# Refining a Minibinder Against Roseburia TnpV

The target was the TnpV protein from Roseburia, or possibly one domain of it.

Target sequence: MNTTETDEMTFFERNGIRYEQRGDFLYPFLGACDNATITGVGKYGTLWMTWLFELDRRLHRKYLLEGTLIEKAMEFQEYACELENEIINATGISLGSTDDYLSVLVQQRQKWEVAQEIITHDGRVAIMKNKELREKEIKKRLEEA

The starting design was a minibinder of 73 residues: SVEEAEDLIEEEFDRLQDKMFEAMNAAVDAASEEGFSDDEILNIYFYYHLEMARIGRVFGRIQKRIREKAKKQ

Predicted starting complex, target first:
Amino acid sequence: MNTTETDEMTFFERNGIRYEQRGDFLYPFLGACDNATITGVGKYGTLWMTWLFELDRRLHRKYLLEGTLIEKAMEFQEYACELENEIINATGISLGSTDDYLSVLVQQRQKWEVAQEIITHDGRVAIMKNKELREKEIKKRLEEA
Amino acid sequence: SVEEAEDLIEEEFDRLQDKMFEAMNAAVDAASEEGFSDDEILNIYFYYHLEMARIGRVFGRIQKRIREKAKKQ
């Protein structure tokens, strides 16, 4: 660290983003931002955007530059919610005593956790498969040139 | 050339994308250590993605202007 350390703008500041300090952390200024649930991007749309960056950075960048990333995330959220409902309805609740309220609550939480794991796997695999198909098509076109 | 200008802009945005993701993951890690709830952590991810999308639209607009200028030649 040199003696001029604090004069540089942060990454977000260089791009016109201001920060709000809450306790020991800085957060992007969020006065106009809605949370994921309200915007229709939801939990799964937000996760999908993170998976896309991790697994297919080039497509993530393409969607950002086109201005379509959020719309795509909303599409995945809608698909994921439909799949989640199908999984939840298909698994049912095992009959134990109906008087065991805590056991029923644990079973319900486990159903949702399983559904989330299935959807995560499905979403990540779909991204990787799409990338593989695109790379094969690009390779085919280069060989024909 | 126009192609070189577009490549430079895309390379600069790629570096921006990396830095924003590094910052996002660091903020999530710090929030997790402080005991933030899953919903609060999800919102950190979401806000970083929203901001990345806003900046991406700016860069995309610049690329589009460059392409349009080249077509007039």

The site lay mainly on helices, where the target's charged Arg57 and Arg61 and polar Thr50 and His60 sat among hydrophobic Met49, Phe53, Leu64, Leu65 and Ile70, with a loop around Val41 alongside. The binder faced it with two helices.

All structures and binding changes here were computed, and none was measured in a laboratory. Each round altered the parent sequence, meaning the best design up to that point.

## Round 1: Leu50Trp and Gly60Trp

Binding-wise, the Leu50Trp/Gly60Trp variant was predicted to be impaired. On the binder's second helix, Trp50 kept leucine's contact with target Ile70 and added Cys33 and Thr37, while Trp60 rested on target Leu65, which glycine had only grazed. However, the binder moved, and its Glu10 and Gln17 lost their contacts with target Arg61. The bulky rings may have gained local packing at the first helix's expense. The parent stayed.

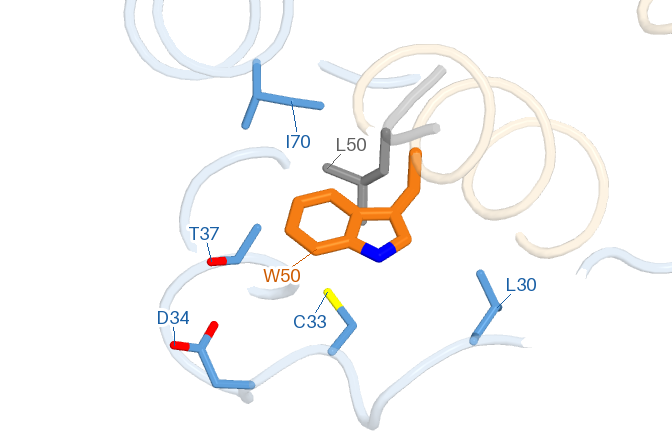
Leu50Trp near target Cys33, Thr37 and Ile70, with the old side chain gray, the new one orange and target residues blue. Only one of the repeated predictions is pictured each time, with dashes for its possible hydrogen bonds; the discussion ignores those that don't recur across predictions.

## Round 2: Phe21Tyr and His49Phe

Phe21Tyr and His49Phe in the binder likely gave weaker predicted binding than the parent. Tyr21, on the first helix, retained target Phe53 but lost His60. On the second, Phe49 lay against target Met49, Thr50, Phe53 and His60, but could not form histidine's hydrogen bond to Thr50. Broader packing perhaps failed to repay that polar loss, and neither replacement was kept.

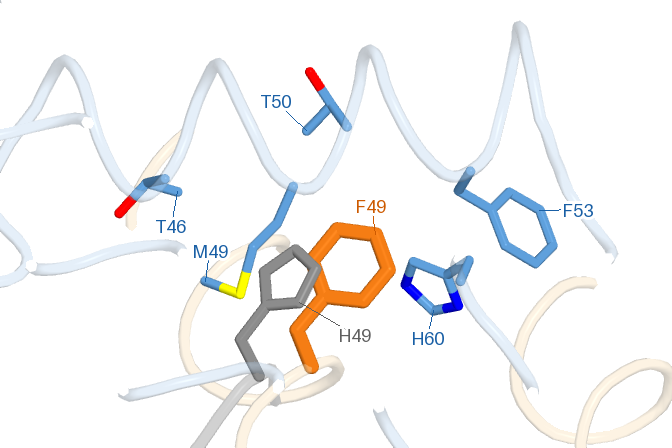
His49Phe beside target Met49, Thr50, Phe53 and His60.

## Round 3: Met20Leu and His49Val

Predicted engagement of the target by the Met20Leu/His49Val variant waned sharply. No reliable complex emerged, so new contacts could not be read. Binder Met20 had lacked a consistent partner, whereas His49 had touched target Met49 and hydrogen-bonded to Thr50. Short, nonpolar valine was therefore the likelier cause, though it was not tested alone. The pair was dropped.

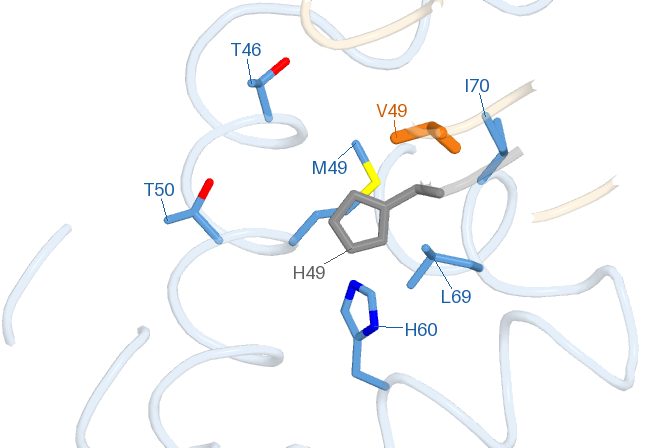
His49Val with target Met49, Thr50 and His60.

## Round 4: Asp14Ser and Tyr45Gln

With Asp14Ser and Tyr45Gln, the binder's modelled hold on the target tightened. On the first helix, Ser14 exchanged aspartate's salt bridge to target Arg61 for a hydrogen bond. On the second, Gln45 hydrogen-bonded to target Thr50, which tyrosine had merely brushed.

The binder also settled differently: its Gln17 hydrogen-bonded to target Arg61, Glu10 reached Leu65 and Leu42 reached Leu47, while packing against target Asn35 and Ala36 fell away. Smaller polar side chains may have allowed a better fit, though the credit could not be divided. This variant became the parent sequence.

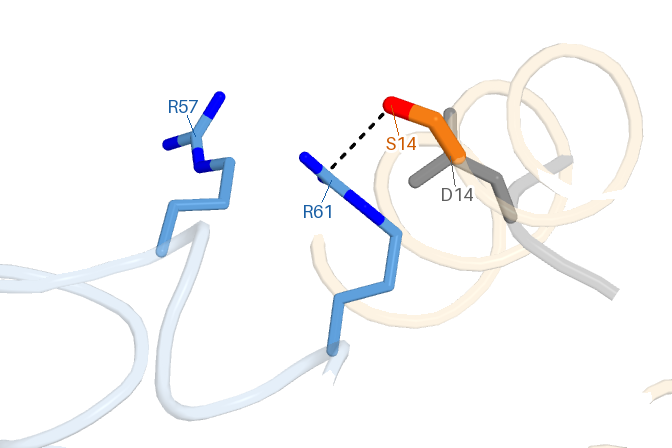
Asp14Ser beside target Arg57 and Arg61.

## Round 5: His49Tyr and Glu51Asp

Binding-wise, the His49Tyr/Glu51Asp variant was computed to be impaired. Like histidine, binder Tyr49 touched target Met49 and hydrogen-bonded to the side chain and backbone of Thr50. Binder position 51 had no lasting contact either way. The larger ring may have nudged the helix, since binder Gln45 lost its bond to target Thr50. The parent was retained.

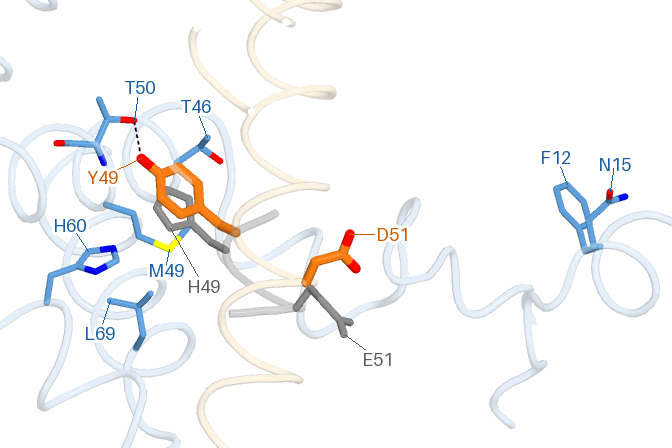
His49Tyr and Glu51Asp, with target Met49, Thr50 and His60.

## Round 6: Glu51Val and Ala53Phe

Glu51Val and Ala53Phe left the binder likely on par with the parent in predicted binding. Binder position 51 again found no regular partner. Phe53, on the second helix, pressed against target Leu64, Gly67 and Ile70, where alanine had scarcely reached. This hydrophobic patch apparently had room for a ring, but the extra contact brought no net gain, so the parent stood.

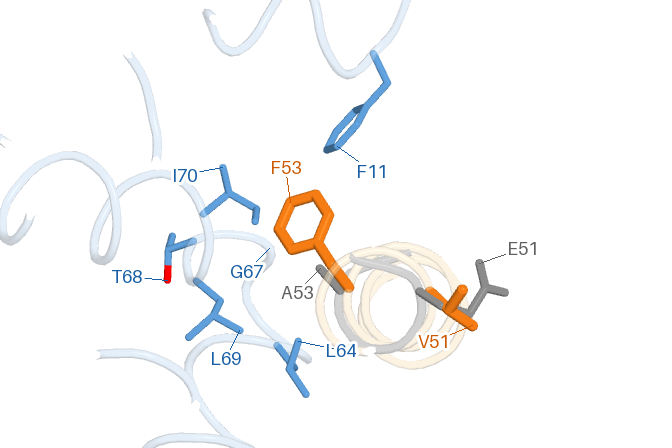
Ala53Phe and Glu51Val near target Leu64, Gly67 and Ile70, with the old binder overlaid on the new pose.

## Round 7: Asn43Arg and Gln63Tyr

Modelled engagement of the target by the Asn43Arg/Gln63Tyr variant persisted essentially unchanged. On the second helix, Arg43 only skimmed target Ile38, which asparagine had rested against, and Tyr63 lost glutamine's faint contact with Leu65. Both positions seemed peripheral. Binder Gln45 also lost its bond to target Thr50, suggesting that this bond was not indispensable. Neither replacement was adopted.

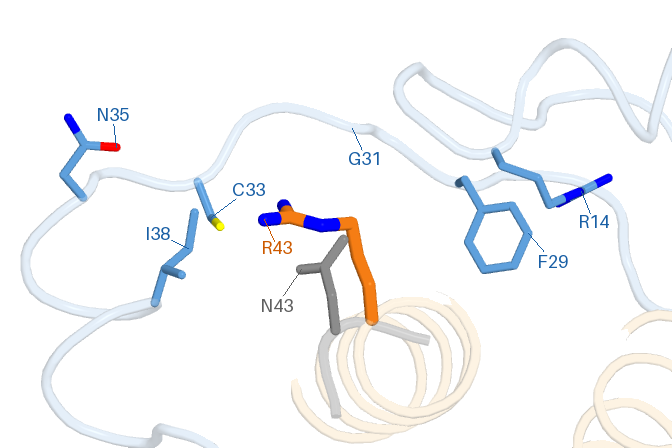
Asn43Arg near target Cys33, Asn35 and Ile38.

## Round 8: Phe13Tyr and Asn43Lys

With Phe13Tyr and Asn43Lys, the binder's predicted grip loosened. Tyr13, on the first helix, met the same target residues as phenylalanine (Arg61, Leu64 and Leu65), while Lys43 left target Ile38. Binder Ser14 gained hydrogen bonding to target Arg57, but Gln17 and Gln45 lost theirs to Arg61 and Thr50, respectively. Since position 43 had tolerated arginine, a hydroxyl among the leucines was the more plausible problem. The parent remained.

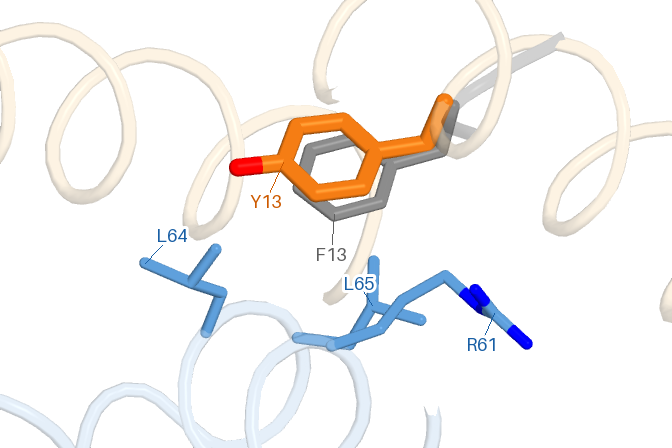
Phe13Tyr against target Arg61, Leu64 and Leu65.

## Round 9: Glu34Arg and Arg57Lys

Binding-wise, the Glu34Arg/Arg57Lys variant was predicted to be about unchanged. Binder position 34, on the first helix, had no persistent contact with either charge. On the second helix, Lys57 lay against target Gly67, which arginine had lightly touched along with Leu64. Exchanging long, positive side chains there apparently mattered little, and the parent was kept.

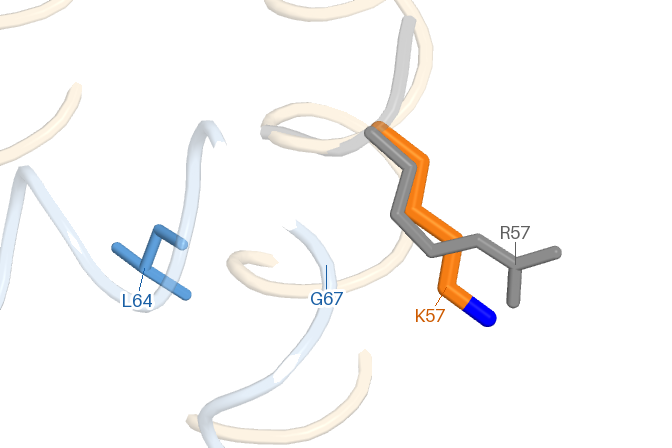
Arg57Lys near target Leu64 and Gly67, with the old binder superimposed on the new pose.

## Round 10: Ile44Arg and Gly56Glu

Ile44Arg and Gly56Glu likely made a far poorer binder than the parent, and the prediction yielded no trustworthy pose. Binder Gly56 had sat just within reach of target Leu64 and Leu65, where glutamate could have brought both crowding and an unpaired charge. Ile44 had no stable target contact, but arginine there might have disturbed the binder's own fold. Both were discarded.

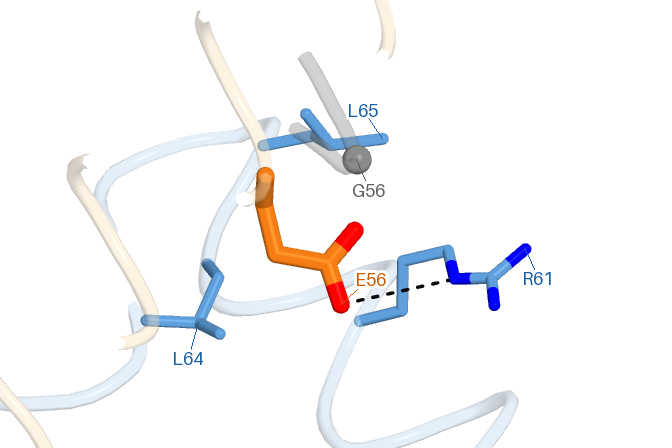
Gly56Glu with target Arg61, Leu64 and Leu65.

## Round 11: Phe59Trp and Gly60Ala

Computed engagement by the Phe59Trp/Gly60Ala variant waned. Both positions, late in the binder's second helix, only grazed target Leu65 before and after. Binder Glu10 lost its contact with that leucine, but this had also happened harmlessly in round 7, so the contacts did not explain the decline. The parent stayed.

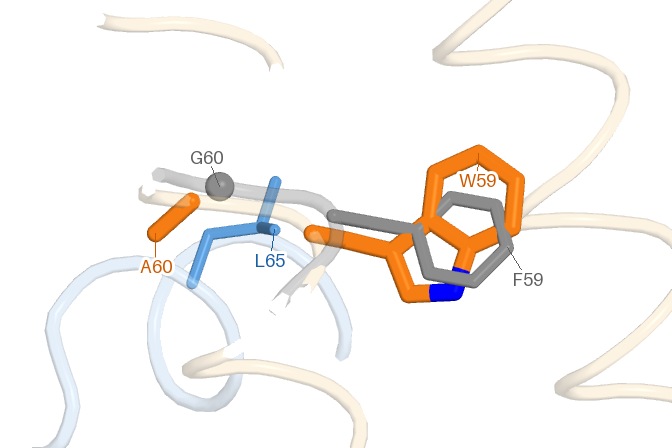
Phe59Trp and Gly60Ala near target Leu65, with the old binder overlaid on the new pose.

## Round 12: Phe21Met and Phe46Tyr

With Phe21Met and Phe46Tyr, the binder's expected hold on the target tightened. Met21 kept phenylalanine's contact with target Phe53 and gave up Thr50. On the second helix, Phe46 had touched only target Val41, whereas Tyr46 lay along Thr39, Gly40 and Val41. Binder His49 also gained packing and a hydrogen bond with target His60.

Tyrosine's polar tip may have suited the loop's backbone, and flexible methionine may have made room for the histidines to meet. Neither effect was isolated, and both replacements entered the parent sequence.

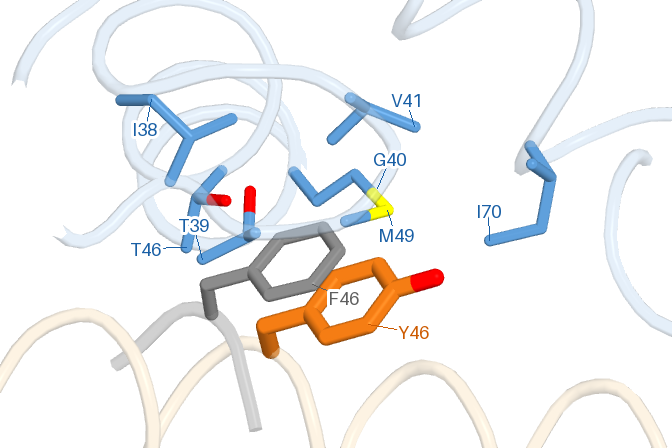
Phe46Tyr beside target Thr39, Gly40 and Val41.

## Round 13: Glu10Asp and Leu50Val

Binding-wise, the Glu10Asp/Leu50Val variant was modelled as roughly unchanged. Binder Asp10 preserved the salt bridge to target Arg61 but no longer reached Leu65, and Val50 barely retained leucine's contact with target Ile70. This suggested that charge mattered more than length at position 10. The parent was not replaced.

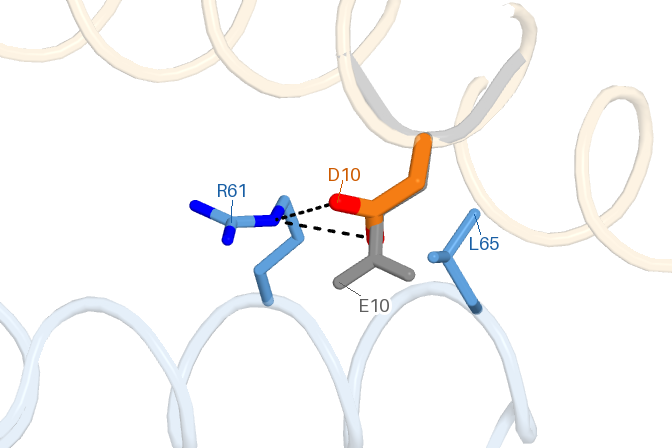
Glu10Asp near target Arg61 and Leu65, with the old binder superimposed on the new pose.

## Round 14: Ala53Met and Phe59Leu

Ala53Met and Phe59Leu in the binder likely gave much weaker predicted binding than the parent. Met53 reached target Leu64, Leu69 and Ile70 where alanine had made only light contact, and Leu59 skimmed target Leu65 as phenylalanine had. Binder Arg57 lost target Gly67, and Glu10 lost Leu65. Since position 53 had accepted phenylalanine in an earlier parent, bulk alone was an unconvincing explanation. Binder Phe59 may have supported the fold, but the contacts left the cause open. The pair was dropped.

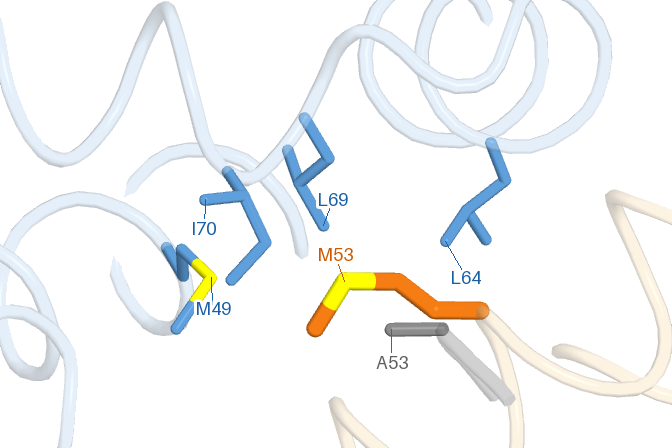
Ala53Met among target Met49, Leu64, Leu69 and Ile70.

## Round 15: Asn43Ser and His49Asn

Predicted engagement by the Asn43Ser/His49Asn variant waned. Binder Ser43 traded slight contacts with target Ile38 and Thr39 for Leu30. Asn49 kept target Met49 and the hydrogen bond to His60, but lost histidine's bonding to Thr50, as did binder Gln45. The shorter amide seemed unable to span both polar partners, and the parent stood.

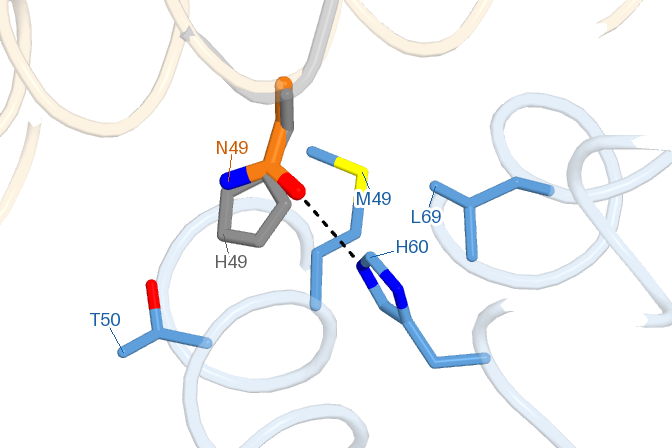
His49Asn with target Met49, Thr50 and His60, with the old binder overlaid on the new pose.

## Round 16: Phe13Tyr and Met21Leu

With Phe13Tyr and Met21Leu, the binder's modelled hold loosened greatly. Tyr13 again kept target Arg61, Leu64 and Leu65, while Leu21 added target Arg57 to methionine's contact with Phe53. The binder shifted, and its own Arg57 left target Gly67. The result echoed round 8 in casting suspicion on the hydroxyl, although branched leucine may also have fitted poorly. Neither was kept.

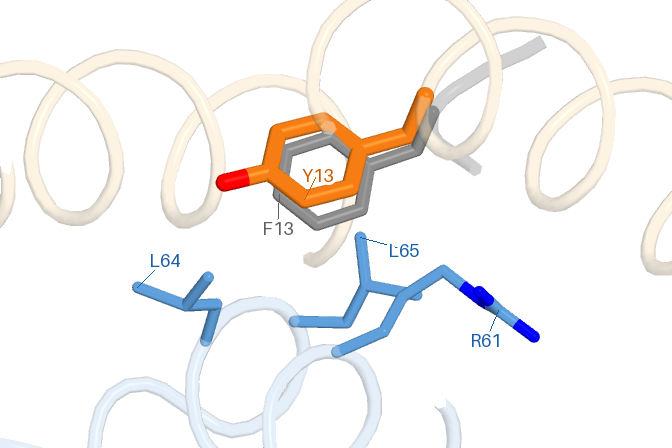
Phe13Tyr beside target Arg61, Leu64 and Leu65, with the old binder superimposed on the new pose.

## The resulting design

The best design came from round 12 and carried Asp14Ser, Phe21Met, Tyr45Gln and Phe46Tyr. It had a confidently modelled interface and was predicted to bind far better than the start.

Final sequence: SVEEAEDLIEEEFSRLQDKMMEAMNAAVDAASEEGFSDDEILNIQYYYHLEMARIGRVFGRIQKRIREKAKKQ

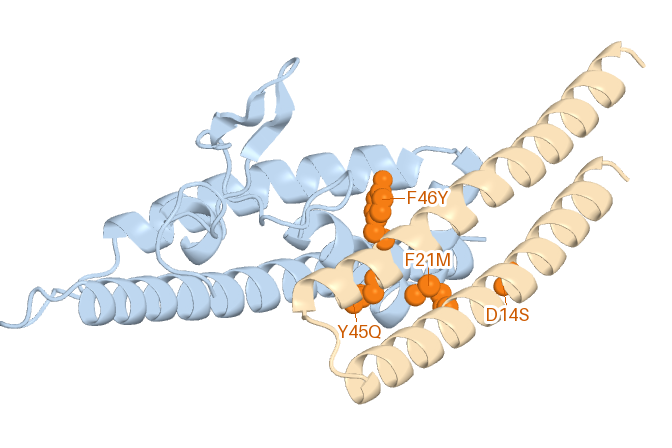
The final complex, with the target pale blue, the binder pale orange and side chains that differ from the start as orange spheres.

## What this target wants from a binder

On the binder's first helix, the predictions favored polar partners for the target's arginines: an acid at 10, Ser14 and Gln17 around Arg61, and Asp18 opposite Arg57. They also favored nonpolar Phe13 against target Leu64 and Leu65, and flexible Met21 against Phe53.

On the second helix, they favored His49 bridging target Thr50 and His60, with Gln45 also bonding to Thr50 and Tyr46 lying along the loop. Binder Leu42, Leu50 and Met52 supplied hydrophobic packing against target Leu47, Ile70 and Leu64, respectively.

Because replacements came in pairs, the warnings remained inferences. The predictions argued against replacing binder His49 or Phe59, placing tyrosine at 13, enlarging Gly60, or introducing charges at 44 and 56 together. Extra bulk often added contacts without improving predicted binding, whereas both gains came with new hydrogen bonds to target Thr50, His60 or Arg61.